# Side-chain swaps in a minibinder against UhpA

The starting design was a 90-residue minibinder, modelled against the transcriptional regulatory protein UhpA from an unclassified Janthinobacterium (possibly a single domain of it).

Target sequence: MLARDPQAPAVAAPMLQQLFDLTQAEAQVAQALAQGSAIDSIATGASVSINTVKTHLHHIYDKTGTARQGELIALIHQSSGGAAWPIPH

Starting design: SKEAEAARNILIAKELVQGYIDGKSLKEAVARLKGYSLNVFLKIVKPIRDLIKEVIKEDPKLGRKLKREFNKEAAIVARDIMEREAAAAQ

Predicted structure:
């Protein structure tokens, strides 16, 4: 099986904003998660605390109607054709 | 015109949300939107989201169920439109 491709096309943050009613900050977090970034890497890259990222995730979960990170990532990939990704697991 | 387009989008959203409340298939209603361009589809999604917020205020259980189901179906339609437009651009 192919290794996960971190350079595969990702859903653009402006589309996530419009599709799921996310703020720009929330859409950037959601996009980064879908691209495979860990929560602590997202916090470091945005120069915010991990707790700030978790607060964004809470709002994302509410707006998308998802309850877990894996469910959220699956929803985002569904909107970008993510089900076709050759991701092992 | 832009005003006529916005009025159409609001009417589509109202029919979709009312249809769900009346027991009609949300999957089929959202799937009918896949004939639009991505930009137009997203402009229709906005008033749908606004109406879902109003349903949540009046009936939180129904409104949250509608939100969850709509997001899933809208994600599928958005992907289908994007794949179609990407193919057409090549």
């Amino acid at each position: 099986m192919l290794a996960r491709d971190p350079q595969a096309p990702a859903v653009a943050a402006p589309m996530l904003q419009q599709l799921f009613d996310l703020t720009q900050a929330e859409a950037q977090v959601a996009q980064a998660l879908a691209q495979g970034s860990a929560i602590d890497s997202i916090a470091t890259g945005a120069s915010v605390s991990i707790n700030t990222v978790k607060t964004h995730l809470h709002h994302i979960y509410d707006k998308t109607g998802t309850a877990r990170q894996g469910e959220l990532i699956a929803l985002i990939h569904q909107s970008s054709g993510g089900a076709a990704w050759p991701i092992p697991h | 015109s832009k005003e006529a387009e916005a009025a159409r989008n609001i009417l589509i959203a109202k029919e979709l949300v009312q249809g769900y409340i009346d027991g009609k298939s949300l999957k089929e209603a959202v799937a009918r939107l896949k004939g639009y361009s991505l930009n137009v589809f997203l402009k229709i999604v906005k008033p749908i989201r606004d109406l879902i917020k109003e349903v949540i205020k009046e009936d939180p259980k129904l409104g949250r169920k509608l939100k969850r189901e709509f997001n899933k179906e809208a994600a599928i339609v958005a992907r289908d439109i994007m794949e179609r437009e990407a193919a057409a651009a090549q």

The binder docked through helices 3 and 4. Helix 3 lay along target Q18 to D21, while helix 4 ran from target D62 and T64, past F20 and L19, to Q78 through G81 and M15. All structures and outcomes were computed, not measured, with each effect drawn from a model's assessment of the predicted interface. Every round began from the best design so far and was judged against it.

## Round 1: R68A

Binder R68, on helix 4, only grazed target G65. The R68A variant was predicted to perform on par with the starting design. Alanine settled against G65, suggesting that the long charged side chain contributed little here.

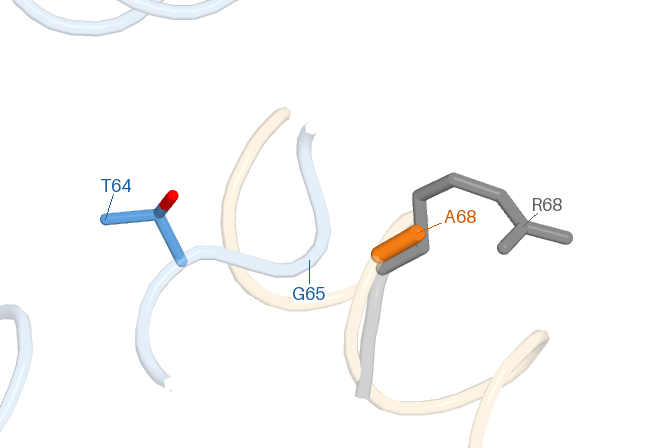
R68A near target T64 and G65, with the old side chain in gray, the new one in orange and target residues in blue. In every panel, a dashed line is a polar contact in that particular model; the text counts only contacts that most of the models share.

## Round 2: R49N

Binder R49, on helix 3, rested on target F20 and D21. For R49N, predicted binding held steady. Asparagine kept the D21 contact and hydrogen-bonded to the target L19 backbone. Binder V45 gained contact with L19 while binder K67 lost its salt bridge to target D62, so gains and losses may have cancelled.

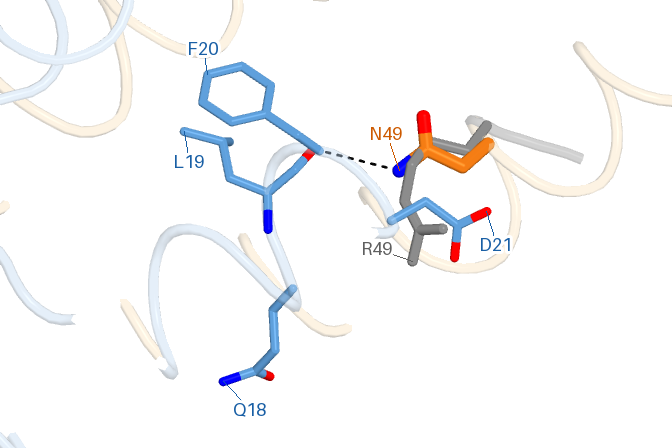
R49N beside target Q18, L19, F20 and D21.

## Round 3: F41L

Binder F41, on helix 3, brushed target L19. The variant's modelled engagement with the target remained about the same. Leucine made no lasting contact, implying that the ring had been peripheral.

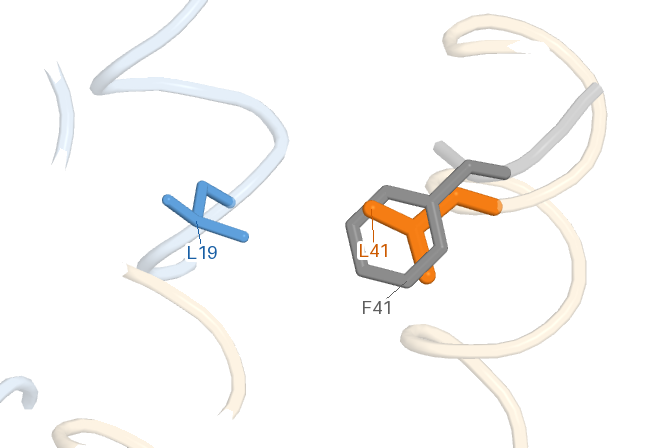
F41L near target L19.

## Round 4: L42A and R79T

Binder L42 lay against target Q18 and L19, and binder R79 against target S79, S80 and G81. With both swaps made, binding was expected to be far poorer. The shorter side chains only skimmed the target, the binder shifted, and the salt bridges to target D21 and D62 were rearranged or lost. Weakened packing on both helices was a plausible cause, though neither swap could be blamed alone.

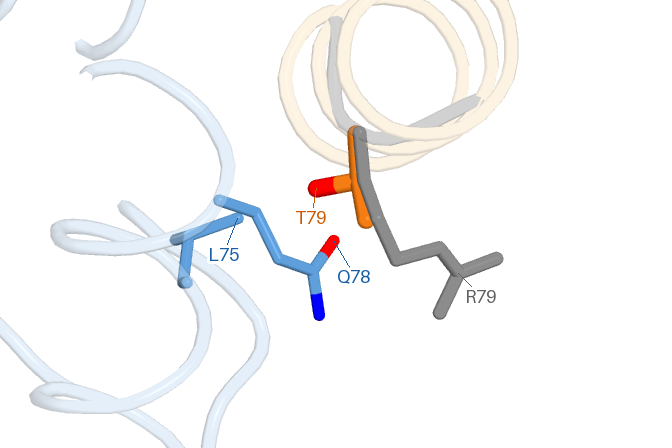
R79T near target L75 and Q78, with the old binder laid onto the new pose.

## Round 5: R79M

This swap replaced binder R79, which spanned target S79 to G81, on its own. Under R79M, the predicted interaction was disfavoured. Methionine retained only S79. Arginine's reach and polar tip probably suited this stretch, where a target helix ends and backbone groups become available.

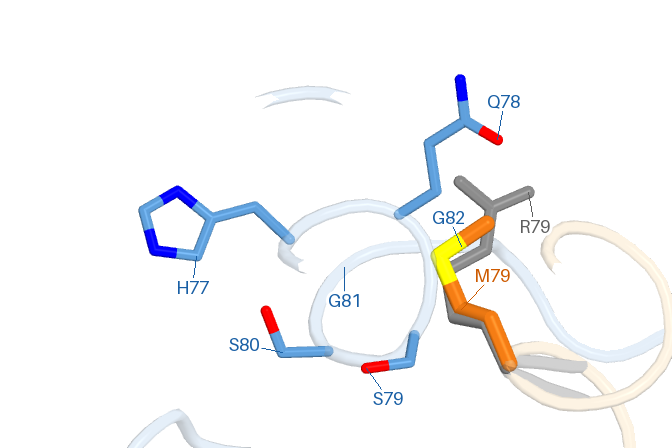
R79M beside target H77 to G82, with the old binder laid onto the new pose.

## Round 6: I76K

Binder I76, on helix 4, leaned on target Q78. With I76K, predicted binding moved in no clear direction. Lysine scarcely reached Q78, so this hydrophobic contact appeared dispensable.

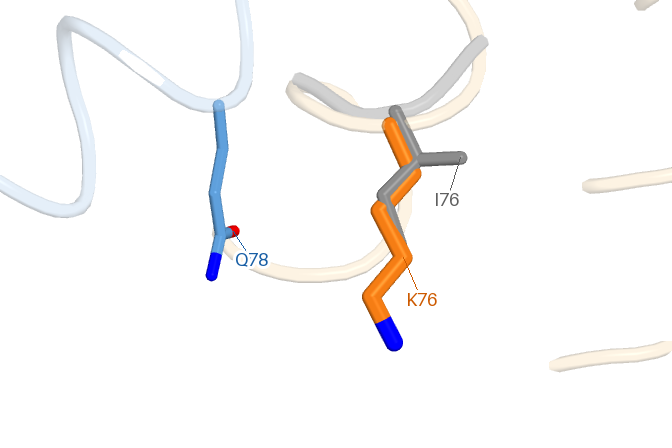
I76K beside target Q78.

## Round 7: K67Y and R79N

Binder K67 formed a salt bridge and a backbone hydrogen bond with target D62, and binder R79 covered target S79 to G81. The variant was predicted to perform worse than the best design so far. Tyrosine gave up the D62 bonds to lie on target K63, and asparagine lost S80. Either change could have been responsible.

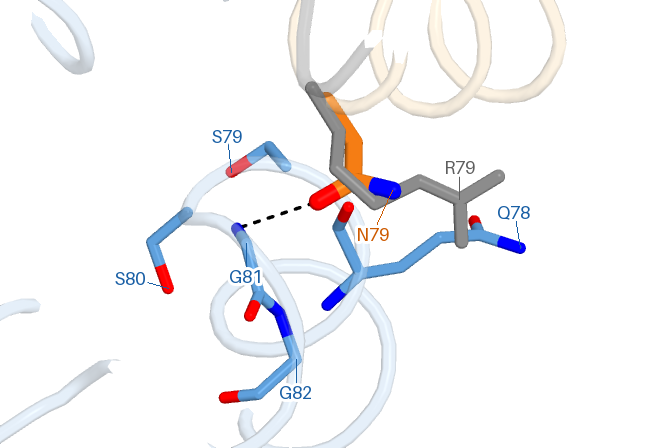
R79N beside target Q78 to G82.

## Round 8: A74F and E83A

Binder A74 was in marginal contact with target L19, as was binder E83 with target G81. For this pair, computed binding was essentially unchanged. Phenylalanine nestled against L19 and alanine made no steady contact. Binder K67 again lost its salt bridge without a net penalty, hinting that the bridge was not essential.

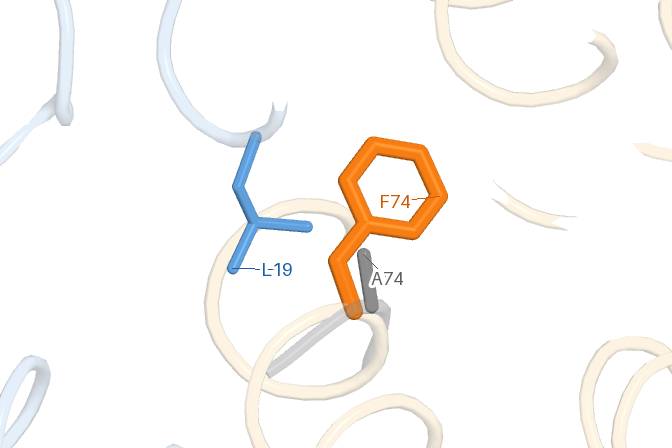
A74F beside target L19.

## Round 9: N71S

Binder N71, on helix 4, sat against target F20 and T64 and hydrogen-bonded to the target backbone at K63 and T64. The variant's modelled engagement intensified greatly, and N71S was carried forward. Serine kept the F20 contact and the T64 bond and also met target L75. Binder V45 reached target L19, and binder R49 took up a bond to the K63 backbone. The smaller side chain probably let the helices seat more snugly while still satisfying T64.

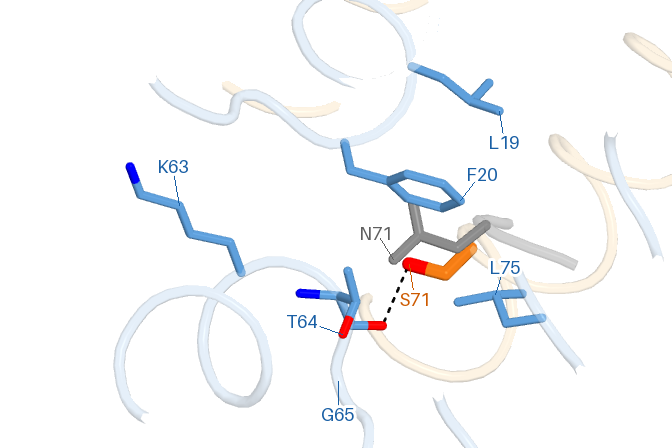
N71S among target L19, F20, K63, T64, G65 and L75.

## Round 10: A78L and M82Y

Binder A78 touched target L19, and binder M82 lay on target M15 and S80. With both swaps added to the N71S design, binding was expected to be poorer. Leucine made only glancing contacts, while tyrosine left M15 and S80 for target P9 and W85. The added bulk may have fitted badly, but the two effects were not separated.

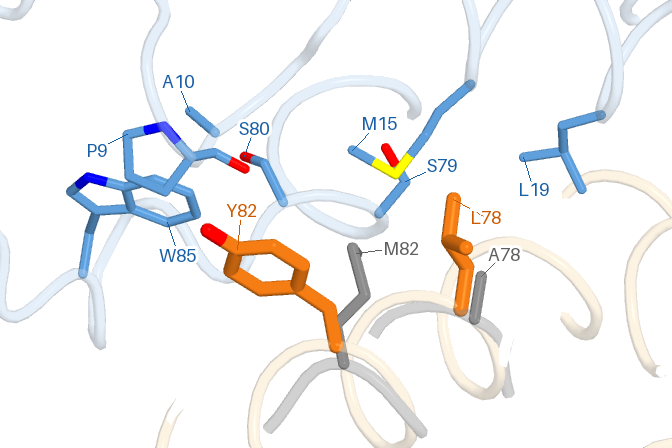
A78L and M82Y among target P9, M15, L19, S79, S80 and W85.

## Round 11: R49Y

Binder R49 now rested on target F20 and hydrogen-bonded to the target backbone at L19 and K63. Under R49Y, the predicted interaction was strongly disfavoured. Tyrosine kept the L19 bond but not the K63 bond. Binder V45 also left L19, and binder K67 released target D62. Since asparagine had been tolerated in the starting design, the rigid ring's bulk seemed a likelier cause than the missing charge.

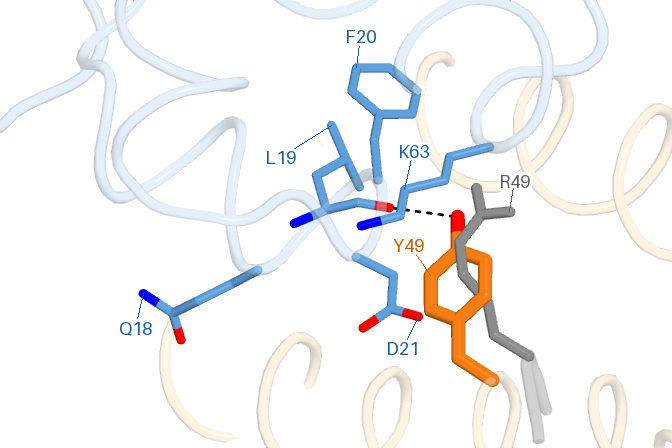
R49Y beside target Q18 to D21 and K63.

## Round 12: K67R

Binder K67 held target D62 through both side chain and backbone. K67R pushed predicted binding neither up nor down. Arginine preserved both interactions and added some packing on D62, so either long, positive side chain appeared to serve.

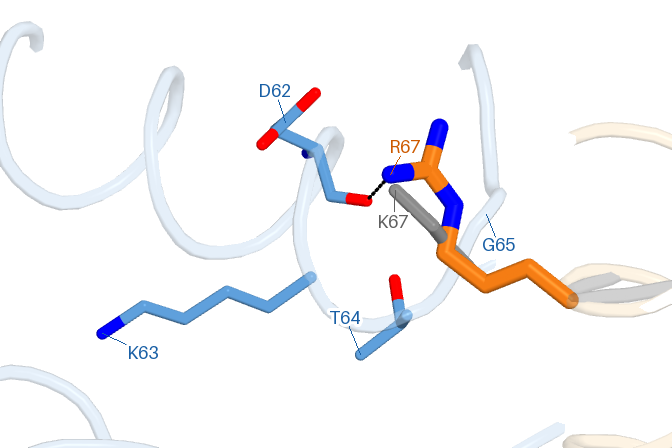
K67R beside target D62 to G65.

## Round 13: R79I

Binder R79 lay along target Q78 to G81. The R79I variant was predicted to perform far worse than the best design so far. Isoleucine touched only target S80 and W85, and binder A75 and I76 came away from target Q78. Like methionine, it lacked a polar tip, and its short, branched shape probably fitted this stretch poorly.

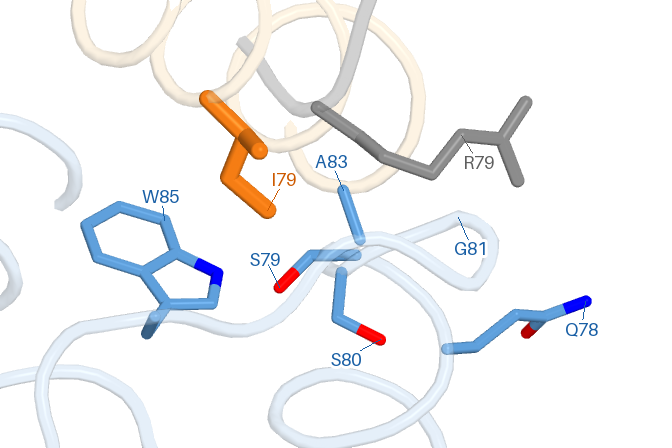
R79I near target Q78 to G81, A83 and W85.

## Round 14: K72Q and A78S

Binder K72 lightly touched target L75 and Q78, and binder A78 sat on target L19. For this pair, predicted binding was higher, and both swaps were carried forward. Glutamine remained peripheral, whereas serine kept the L19 contact and added a hydrogen bond to the target S79 backbone. That bond offered a plausible explanation, although removing the lysine's charge could also have contributed.

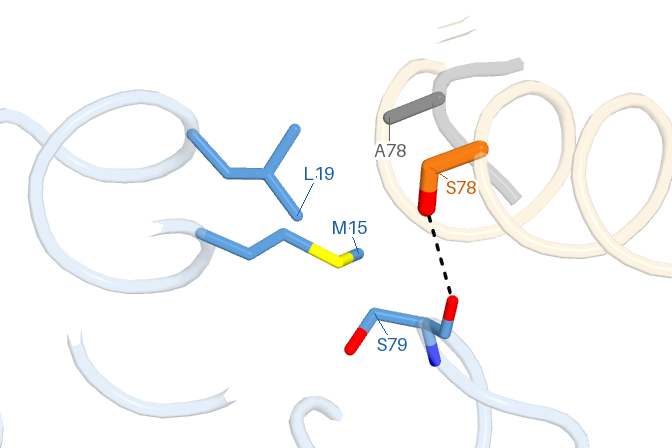
A78S among target M15, L19 and S79.

## Round 15: L42T and V45I

On helix 3, binder L42 contacted target Q18 and L19, and binder V45 also met L19. The variant's modelled engagement faded sharply. Threonine held only Q18, while isoleucine stayed on L19. As in round 4, shortening L42 accompanied a large loss, pointing to its hydrophobic cover of L19, but crowding by isoleucine could not be excluded.

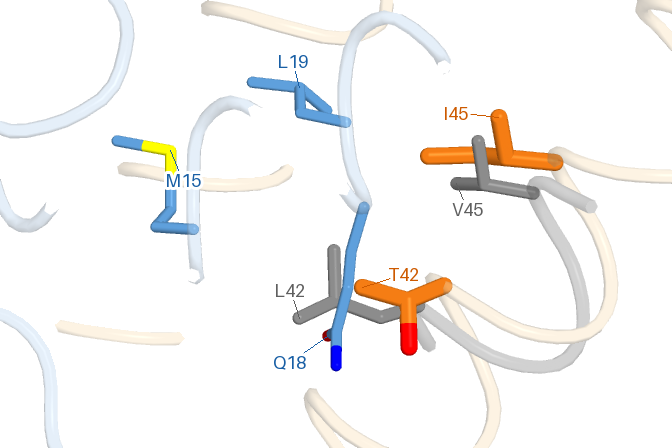
L42T and V45I beside target M15, Q18 and L19.

## Round 16: S71N

Binder S71 touched target F20 and hydrogen-bonded to the target T64 backbone. With asparagine restored, binding was expected to be poorer. The residue regained its bond to the target K63 backbone, yet binder V45 lost target L19. Together with round 9, this suggested that a close fit mattered more here than an extra hydrogen bond.

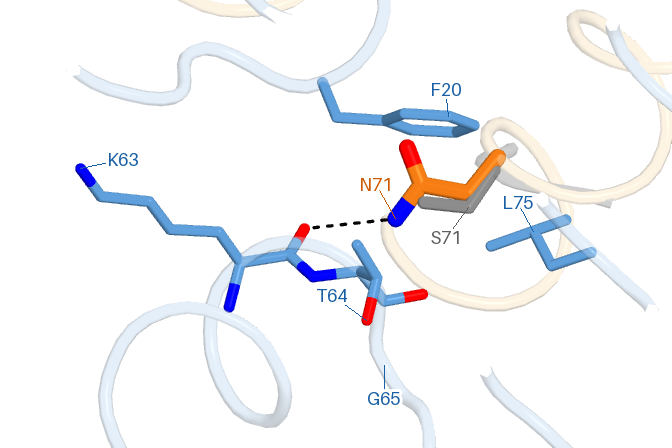
S71N among target F20, K63, T64, G65 and L75.

## Round 17: A75Y and M82Y

Binder A75 faced target Q78 and S79, and binder M82 lay on target M15 and S80. Under the two tyrosines, the predicted interaction was strongly disfavoured. Binder Y75 reached target L19, F20, L75 and I76, while binder Y82 kept only M15. Binder K53 lost its salt bridge to target D21, and binder R68 and S78 lost their bonds to the target backbone. The rings may have wedged the surfaces out of register, though neither was tested alone.

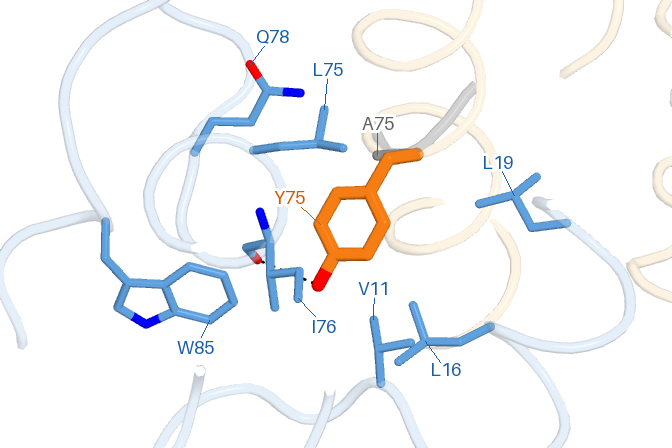
A75Y among target L16, L19, L75, I76 and Q78, with the old binder laid onto the new pose.

## The final design

The best design overall came from round 14 and carried N71S, K72Q and A78S. It was predicted to bind far better than the starting design, with a confidently modelled interface.

Final sequence: SKEAEAARNILIAKELVQGYIDGKSLKEAVARLKGYSLNVFLKIVKPIRDLIKEVIKEDPKLGRKLKREFSQEAAIVSRDIMEREAAAAQ

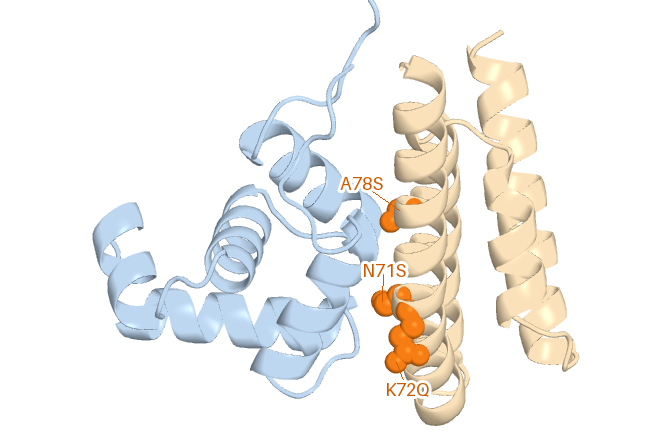
The final complex, with the target in pale blue, the binder in pale orange and the side chains that differ from the start as orange spheres.

## What this target wants from a binder

The predictions favoured hydrophobic cover of target L19 by binder L42 and V45, with small residues along the facing side of helix 4. Serine at binder 71, against target F20 and bonded to the T64 backbone, was the best-supported gain. Alanine at binder 75, serine at 78 and methionine at 82 completed this face, though their support came only from paired swaps.

Long, positive side chains suited the edges. Binder R79, along target Q78 to G81, outperformed each replacement tried alone. Binder R49 bonded to the target L19 backbone, binder K53 paired with target D21, and lysine or arginine at binder 67 paired with target D62. Binder positions 41, 68 and 76 tolerated the swaps tried in the starting design, although R68 engaged target G65 and E71 in the final one.

The predictions argued against tyrosine at binder 49, asparagine at 71 and hydrophobic replacements at 79. Less directly, they also disfavoured shortening L42 or adding bulk at binder 75, 78 and 82, even where the larger side chain made new contacts.